The target is a zinc ribbon domain-containing protein from Bacillales.

Target sequence: MEKICNVCGENIAKGVFASRIAPVSLAYCESCLSKGAEAYYVVVTTAAISKSENPDFQMEKGLAEILTATLEVTGCTIEQFHEDVEVELQKYLETKK

Starting binder, the first baseline: HILYFLYRMADKLANQPGGEEAIEASLEMHYERDPGILDEILEYIKKVDPKNKKLIKTVKKIADKIKNQ

Predicted complex (target, then binder):
């Protein structure tokens, strides 16, 4: 059965693969695999958890290529990404109470 | 952090085309090395997001499918 890419939502997936940055598996098309793009909320959640452990964490310094490719594929802006990371960070911190 | 990732990705994917298959693949990846993970994730979601009954139901359905394969 053909599956649609979980990253871009447009192309037929080449297969199901483990994410490079999170402990989940997703369907990726060849284009997204080639670019190194990840699912948007995988990137947001990874950044949120990393900031919870290191407040100085910046995705732009360690995983810039993944962030850039993900924003390009999804159409999200860097400003929206930072807002979403803060929301996710607060949600994550609430689960630790 | 694995339980939080599984929870959030399941919540984001549950209503998307192909999302349940991705949730299943992610749970299967962990189940092979940690058979208790399926019960752990269900209990985790019930603890941290008890009002999200649709997610709990979806994850339960997928977990039962994996156990019966």
């Amino acid at each position: 059965m053909e599956k649609i890419c979980n990253v871009c939502g447009e192309n037929i997936a080449k297969g199901v693969f483990a994410s490079r940055i999170a402990p989940v598996s997703l369907a990726y098309c060849e284009s997204c695999l080639s670019k190194g793009a990840e699912a948007y909320y995988v990137v947001v959640t990874t950044a949120a958890i990393s900031k919870s452990e290191n407040p100085d964490f910046q995705m732009e310094k360690g995983l810039a290529e993944i962030l850039t490719a993900t924003l390009e594929v999804t159409g999200c802006t860097i400003e929206q990404f930072h807002e979403d990371v803060e929301v996710e960070l607060q949600k994550y911190l609430e689960t630790k109470k | 952090h694995i339980l939080y990732f599984l929870y959030r990705m399941a919540d984001k994917l549950a209503n998307q085309p192909g999302g349940e298959e991705a949730i299943e693949a992610s749970l299967e990846m962990h189940y092979e090395r940690d058979p208790g993970i399926l019960d752990e994730i269900l209990e985790y979601i019930k603890k941290v997001d008890p009002k999200n009954k649709k997610l709990i139901k979806t994850v339960k359905k997928i977990a039962d499918k994996i156990k019966n394969q």

Structures and outcomes alike are computed here; no laboratory binding measurement enters the account, so every effect is a prediction.

Problem: The first mutant carries three edits, H1M, A22V and H30N. His1, in the loop that opens the binder, lies against the target's Ile49 and Glu53 and hydrogen-bonds to Glu53. Ala22, on the binder's second helix, only grazes the target's Asn6, Ser25 and Leu26. His30, further along that helix, uses its side chain to hydrogen-bond to the backbone of the target's Pro23. What happens when all three change together?

Solution: Predicted affinity rises, and this mutant becomes the baseline. Met1 gives up the Glu53 bond but still covers Ile49. Val22 now rests against Lys3 and Leu26, and Asn30 keeps the bond to the Pro23 backbone. Elsewhere, the binder's Tyr44 gains a hydrogen bond to Thr95, while Tyr4 loses one to the backbone of Tyr92. A likely reason is the extra nonpolar surface at positions 1 and 22, although the three edits cannot be separated here.

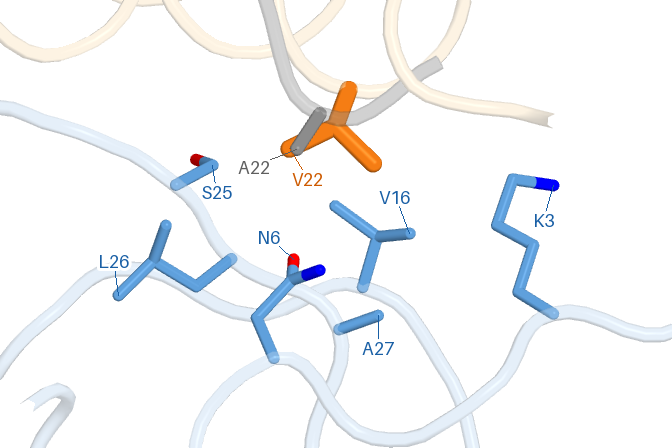
A22V on the binder, with the old side chain in gray, the new one in orange and the target's Lys3, Asn6, Val16, Ser25, Leu26 and Ala27 in blue. The close-ups each come from a single predicted structure, whose polar contacts are dashed; only those that persist from model to model count as bonds in the text.

Problem: Tyr7 sits on the binder's first helix, at the rim of the interface, where it makes only light contact with the target's Lys91. The next mutant has the single edit Y7G, which removes the side chain altogether. Does so slight a contact matter?

Solution: The edit is predicted to be harmful, and the baseline stays as it was. Gly7 has no lasting contact with the target, and a new contact between the binder's Phe5 and the target's Val42 does not make up the difference. The lost contact is small, so part of the cost may lie in the helix itself, since glycine tends to make helices more flexible.

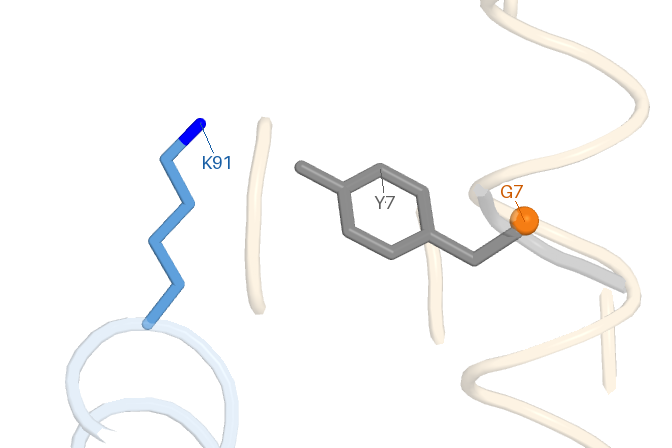
Y7G on the binder, shown with the target's Lys91.

Problem: One turn along from Tyr4, Arg8 forms a salt bridge with the target's Glu88. It also lies along Lys91, which carries the same positive charge. The edit is R8Q, trading a charged side chain for a neutral, polar one. Is giving up the salt bridge affordable?

Solution: There is a predicted gain, and the mutant with Gln8 is the new baseline. Gln8 hydrogen-bonds to both Thr45 and Glu88 and rests against Tyr41 and Thr45. A neutral side chain probably suits this spot because it can still bond to Glu88 without setting a positive charge beside Lys91.

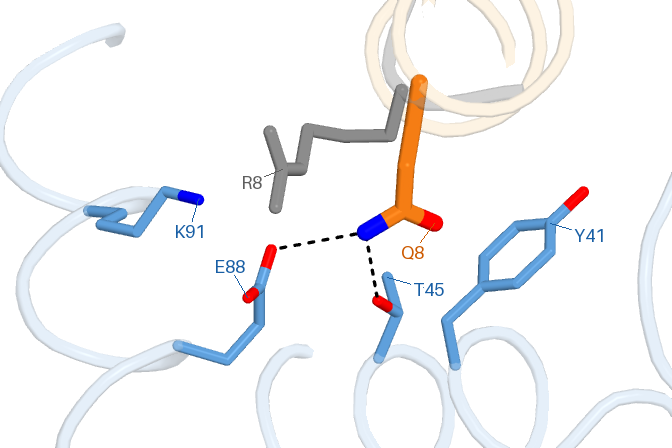
R8Q on the binder, shown with the target's Tyr41, Thr45, Glu88 and Lys91.

Problem: Two edits arrive together, I2V and A25L. Ile2, at the start of the first helix, covers the target's Pro23. Ala25, on the second helix, lightly meets Val16 and Ser25. One side chain shrinks and the other grows; where does that leave the binder?

Solution: Essentially where it was. The pair is predicted to be harmless but brings no improvement, so the baseline is kept. Val2 still covers Pro23, and Leu25 presses more firmly on Val16. Nearby, the binder's Ser26 trades its contact with Val24 for one with Ser25. The contacts gained and lost look roughly balanced, though two small opposing effects could also be hidden in the pair.

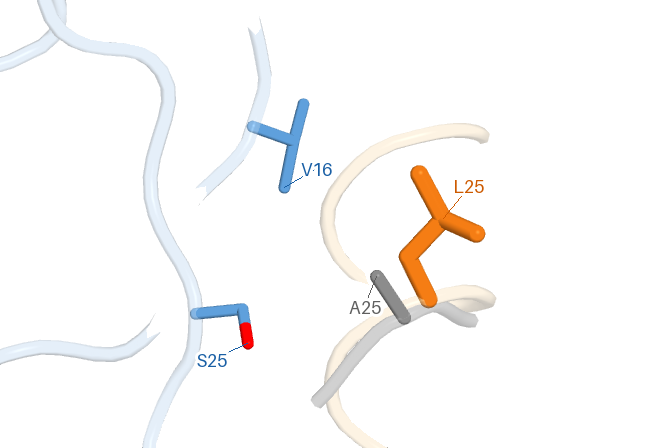
A25L on the binder, shown with the target's Val16 and Ser25.

Problem: The next mutant combines K12H and V48Y. Lys12, late in the first helix, lies along the target's Tyr41. Val48, on the third helix, sits against Thr95. Do two larger changes at these edges pay off?

Solution: Predicted affinity falls, and neither edit is carried forward. His12 still touches Tyr41. Tyr48 stays against Thr95 and even adds a hydrogen bond to its backbone, yet Gln8 loses its contact with Thr45. That loss may contribute, but the contacts do not fully explain the result, and the pair does not show which edit is to blame.

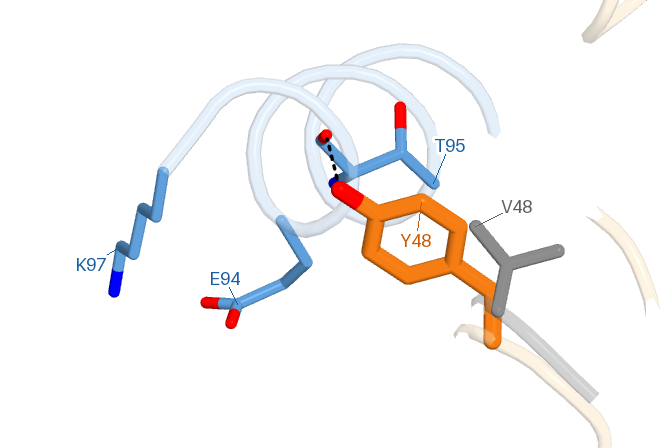
V48Y on the binder, shown with the target's Glu94, Thr95 and Lys97.

Problem: Phe5 faces straight into the target from the first helix, touching Ala22, Pro23, Thr45, Thr46 and Ile49. The edit F5K puts a long, positively charged side chain there. Can lysine fill the same place?

Solution: No: a large predicted loss follows, and the baseline keeps Phe5. Lys5 still reaches Ala22, Pro23 and Ile49 but no longer meets Thr45 or Thr46. The likely reason is polarity, since a charged group is a poor match for surroundings as nonpolar as Ala22, Pro23 and Ile49.

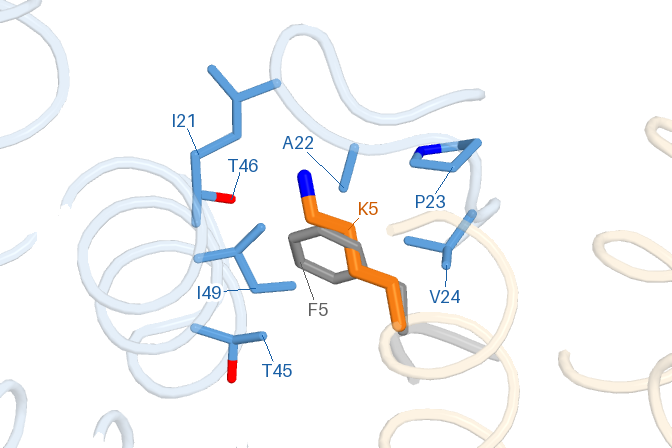
F5K on the binder, shown with the target's Ile21, Ala22, Pro23, Val24, Thr45, Thr46 and Ile49.

Problem: Position 2 is tested again, this time alone. Ile2 covers the target's Pro23, and the edit I2L swaps it for an isomer of the same size and the same nonpolar character. Are the two interchangeable?

Solution: Not according to the prediction, which has affinity falling; Ile2 remains in the baseline. Leu2 makes the same listed contact with Pro23, so the contacts give no explanation. The side chains differ in how they branch, and a difference in fit is possible, but nothing here demonstrates it.

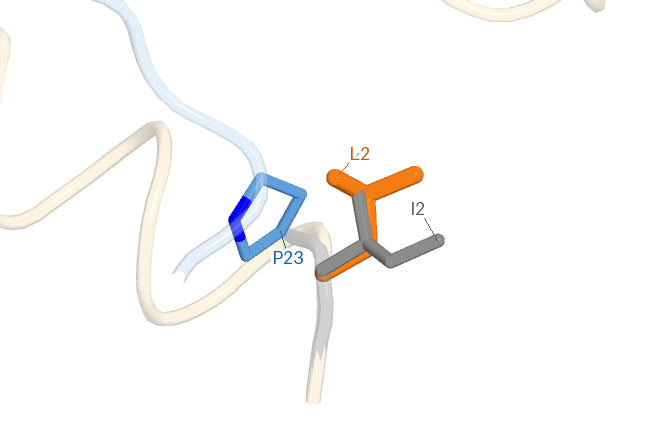
I2L on the binder, shown with the target's Pro23.

Problem: A double mutant, M1H with V22A, restores two residues of the starting design. In the baseline, Met1 covers the target's Ile49, and Val22 rests against Lys3 and Leu26. How much do these two positions matter together?

Solution: A great deal, it seems: predicted affinity falls sharply, and the baseline is unchanged. His1 gains hydrogen bonds to Glu53 and Tyr92 and touches Ile49 and Glu53, while Ala22 slips back to grazing Asn6, Ser25 and Leu26. Tyr4 picks up a contact with Ile49, and the binder's Lys12 comes near the target's Lys91, which has the same charge. The added polar bonds evidently do not compensate, perhaps because nonpolar cover is lost, but the shares of the two edits remain unknown.

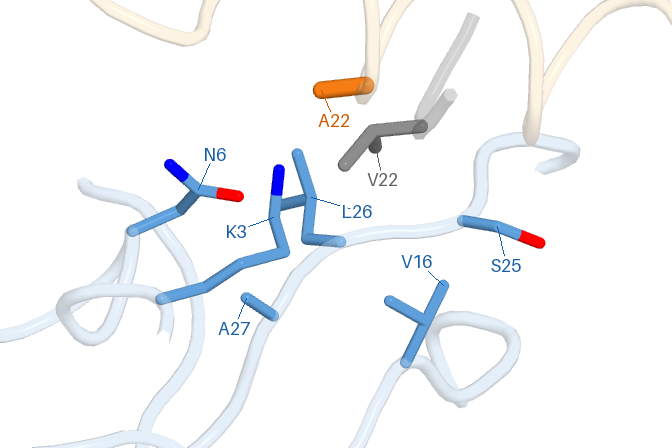
V22A on the binder, shown with the target's Lys3, Asn6, Val16, Ser25, Leu26 and Ala27.

Problem: Gln8 now hydrogen-bonds to the target's Thr45 and Glu88 while lying against Tyr41 and Thr45. The edit Q8Y offers a bulky aromatic ring instead. Does more surface help at this position?

Solution: The edit is predicted to be very harmful, and Gln8 stays. Tyr8 touches Tyr41, Thr45 and Glu88, but both hydrogen bonds are gone. A likely reason is that the larger ring covers these polar neighbors without satisfying them as glutamine does.

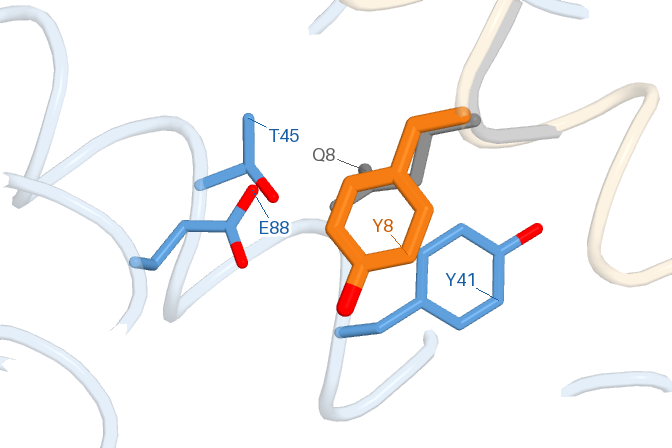
Q8Y on the binder, shown with the target's Tyr41, Thr45 and Glu88.

Problem: The same glutamine is now shortened. Q8N keeps the amide group but brings it one carbon closer to the helix, at a site where Gln8 both bonds to Thr45 and Glu88 and covers Tyr41 and Thr45. Is the amide alone enough?

Solution: Not quite. There is a predicted loss, and the baseline holds. Asn8 keeps the hydrogen bonds to Thr45 and Glu88 but loses the contact along Tyr41 and Thr45. Its shorter side chain probably offers too little surface to do both jobs.

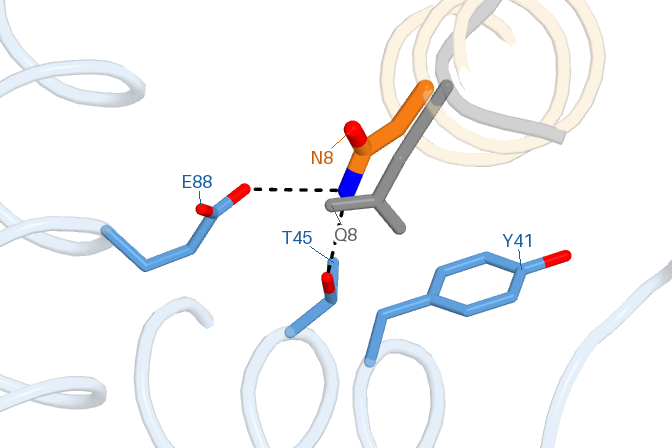
Q8N on the binder, shown with the target's Tyr41, Thr45 and Glu88.

Problem: Two edits come next, A14V and Y44F. Ala14, on the first helix, has no lasting contact with the target. Tyr44, on the third helix, hydrogen-bonds to the target's Thr95, and phenylalanine lacks the hydroxyl needed for that bond. What does the pair do?

Solution: The pair is predicted to be helpful, and both edits enter the baseline. Val14 still does not touch the target, while Phe44 lies against Thr95 in place of the hydrogen bond. The nonpolar ring may suit this edge well enough to offset the lost bond, but A14V could equally be the source of the gain, through the binder's own fold.

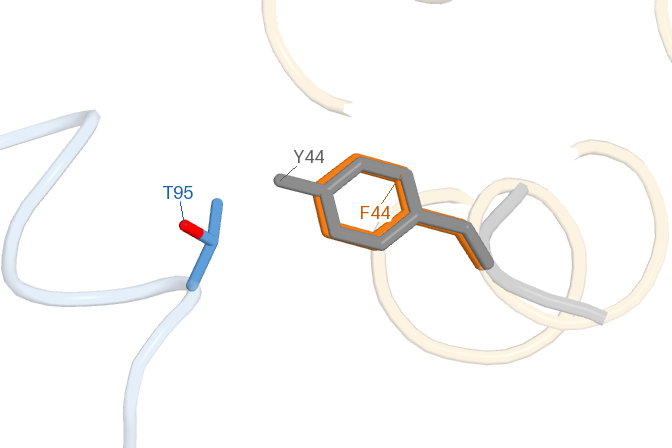
Y44F on the binder, shown with the target's Thr95.

Problem: The next mutant pairs Q8R with E21V. Gln8 has the contacts already described, with Tyr41, Thr45 and Glu88. Glu21, on the second helix, lies against the target's Lys3 and forms a salt bridge with it. What follows when one charge is added and another removed?

Solution: A large predicted loss, so the baseline stands. Arg8 makes a salt bridge with Glu88 but again sits close to Lys91. Val21 still touches Lys3 without the salt bridge, and Val22 loses its own contact with Lys3. Both changes leave a target lysine less well matched in charge, a plausible reason, though the pair alone cannot divide the cost.

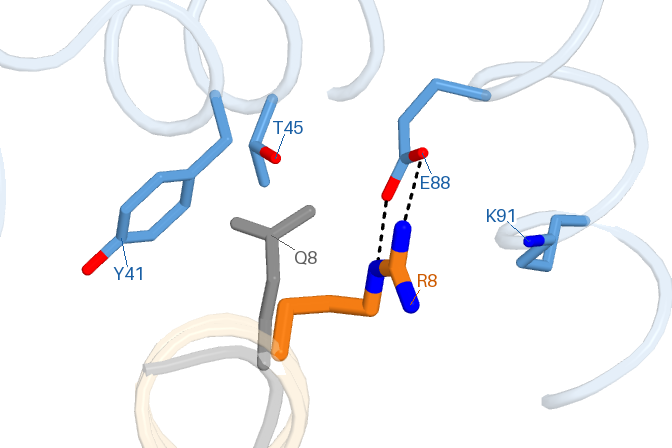
Q8R, made together with E21V, shown with the target's Tyr41, Thr45, Glu88 and Lys91.

Problem: Now Q8R is made alone, with Glu21 left in place. Gln8 again gives up its hydrogen bonds to Thr45 and Glu88 and its contact with Tyr41 and Thr45. How much of the previous result belongs to arginine?

Solution: Some of it. Predicted affinity falls, but less severely than with the double mutant, and Gln8 is kept. Arg8 has the same salt bridge to Glu88 and the same closeness to Lys91, whose like charge probably works against it. The comparison suggests that E21V adds harm of its own, at least beside Arg8.

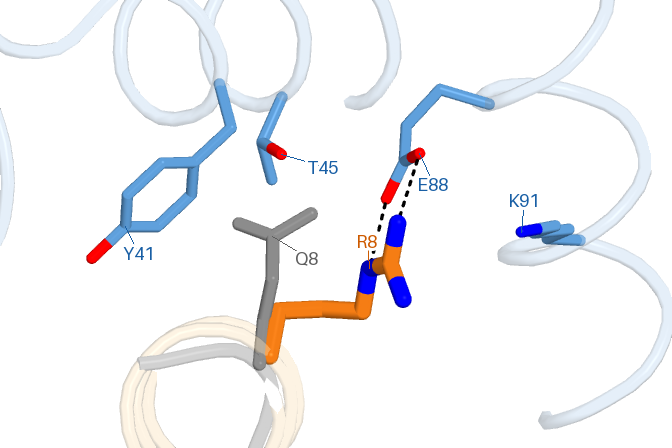
Q8R made alone, shown with the target's Tyr41, Thr45, Glu88 and Lys91.

Problem: Three edits come at once: Y4S, F5Y and A25H. Tyr4, on the first helix, lies among Thr45, Glu88, Tyr92 and Thr95 and hydrogen-bonds to Glu88. Phe5 fills the site formed by Ala22, Pro23, Thr45, Thr46 and Ile49. Ala25 lightly meets Val16 and Ser25. Can new polar groups repay a smaller residue 4?

Solution: Predicted affinity drops steeply, and the baseline is retained. Ser4 leaves only faint contact with Thr45 and Tyr92. Tyr5 keeps every contact of Phe5 and adds a hydrogen bond to Thr46; His25 touches Val16 and Ser25 and bonds to Ser25. The clearest loss is the large aromatic side chain at position 4, which probably matters, but the mutant does not isolate it.

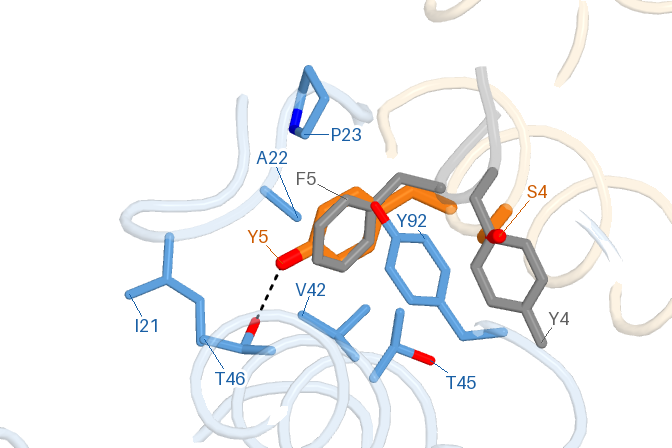
Y4S and F5Y on the binder, shown with the target's Ile21, Ala22, Pro23, Val42, Thr45, Thr46 and Tyr92.

Problem: Position 4 changes again, with Y4R beside K12F. Tyr4 has the contacts just described, including the hydrogen bond to Glu88, and Lys12 lies along Tyr41. Would a full charge facing Glu88 serve better than a tyrosine?

Solution: The pair is predicted to be severely harmful and is not carried forward. Arg4 does form a salt bridge with Glu88 and touches Tyr92, but it loses Thr45 and Thr95. Phe12 covers Asn6 and Tyr41, while Phe44 loses its contact with Thr95. The salt bridge probably fails to replace the broad aromatic contact, with K12F's share unresolved.

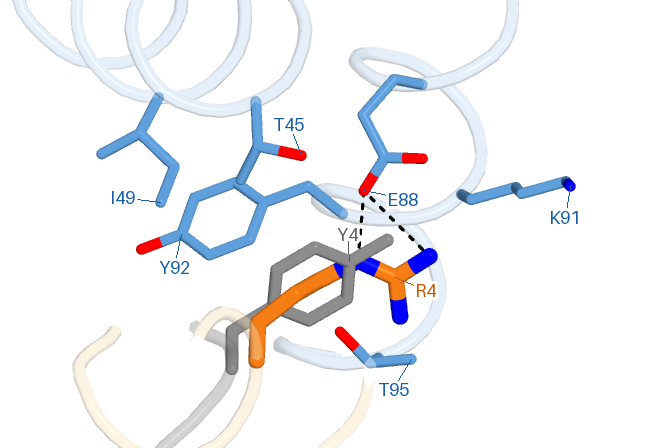
Y4R on the binder, shown with the target's Thr45, Ile49, Glu88, Lys91, Tyr92 and Thr95.

Problem: Here Y4M is joined by E21K. Tyr4 would give way to a flexible, nonpolar side chain, and Glu21, which pairs with the target's Lys3, to a residue of opposite charge. What is the combined effect?

Solution: Another large predicted loss, leaving the baseline intact. Met4 touches only Tyr92 and has no bond to Glu88. Lys21 barely meets Lys3, and the salt bridge is gone. Placing two positive charges near each other is a likely part of the cost, alongside the contacts lost at position 4.

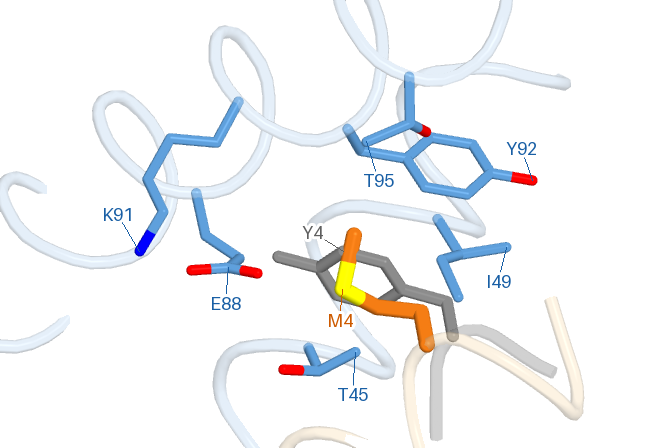
Y4M on the binder, shown with the target's Thr45, Ile49, Glu88, Lys91, Tyr92 and Thr95.

The baseline that remains is the overall best, with a predicted affinity far above that of the start. It carries H1M, R8Q, A14V, A22V, H30N and Y44F.

Final binder sequence: MILYFLYQMADKLVNQPGGEEVIEASLEMNYERDPGILDEILEFIKKVDPKNKKLIKTVKKIADKIKNQ

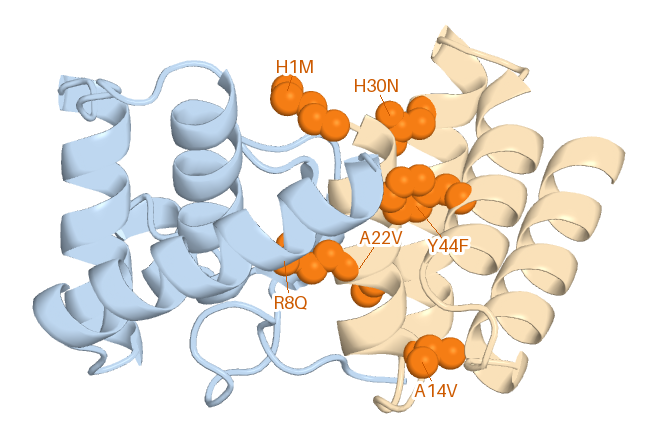
The whole final complex, with the target in pale blue, the binder in pale orange and the side chains that differ from the start as orange spheres.

What does this target want from a binder? The predictions favor a first helix that carries most of the interface. Position 5 needs a large nonpolar aromatic residue against Ala22, Pro23, Thr45, Thr46 and Ile49, and a charge there is to be avoided. Position 4 favors tyrosine, which combines broad contact with a bond to Glu88; serine, arginine and methionine all came with large losses, though always alongside other edits. Position 8 is the best tested: a neutral side chain long enough to cover Tyr41 and Thr45 while bonding to Thr45 and Glu88. Asparagine is too short, tyrosine loses the bonds, and arginine brings its charge close to Lys91.

Around these, isoleucine at position 2 is favored over leucine for reasons the contacts do not show, and glycine at position 7 is best avoided. On the second helix, an acidic residue at position 21 suits Lys3, and nonpolar side chains at positions 1 and 22 look favorable as a pair. Asparagine at position 30 keeps the bond to Pro23's backbone, and phenylalanine at position 44 suits Thr95, but neither was tested alone. The broader lesson is that a new hydrogen bond or salt bridge is not enough if it costs well-matched contact or brings like charges together.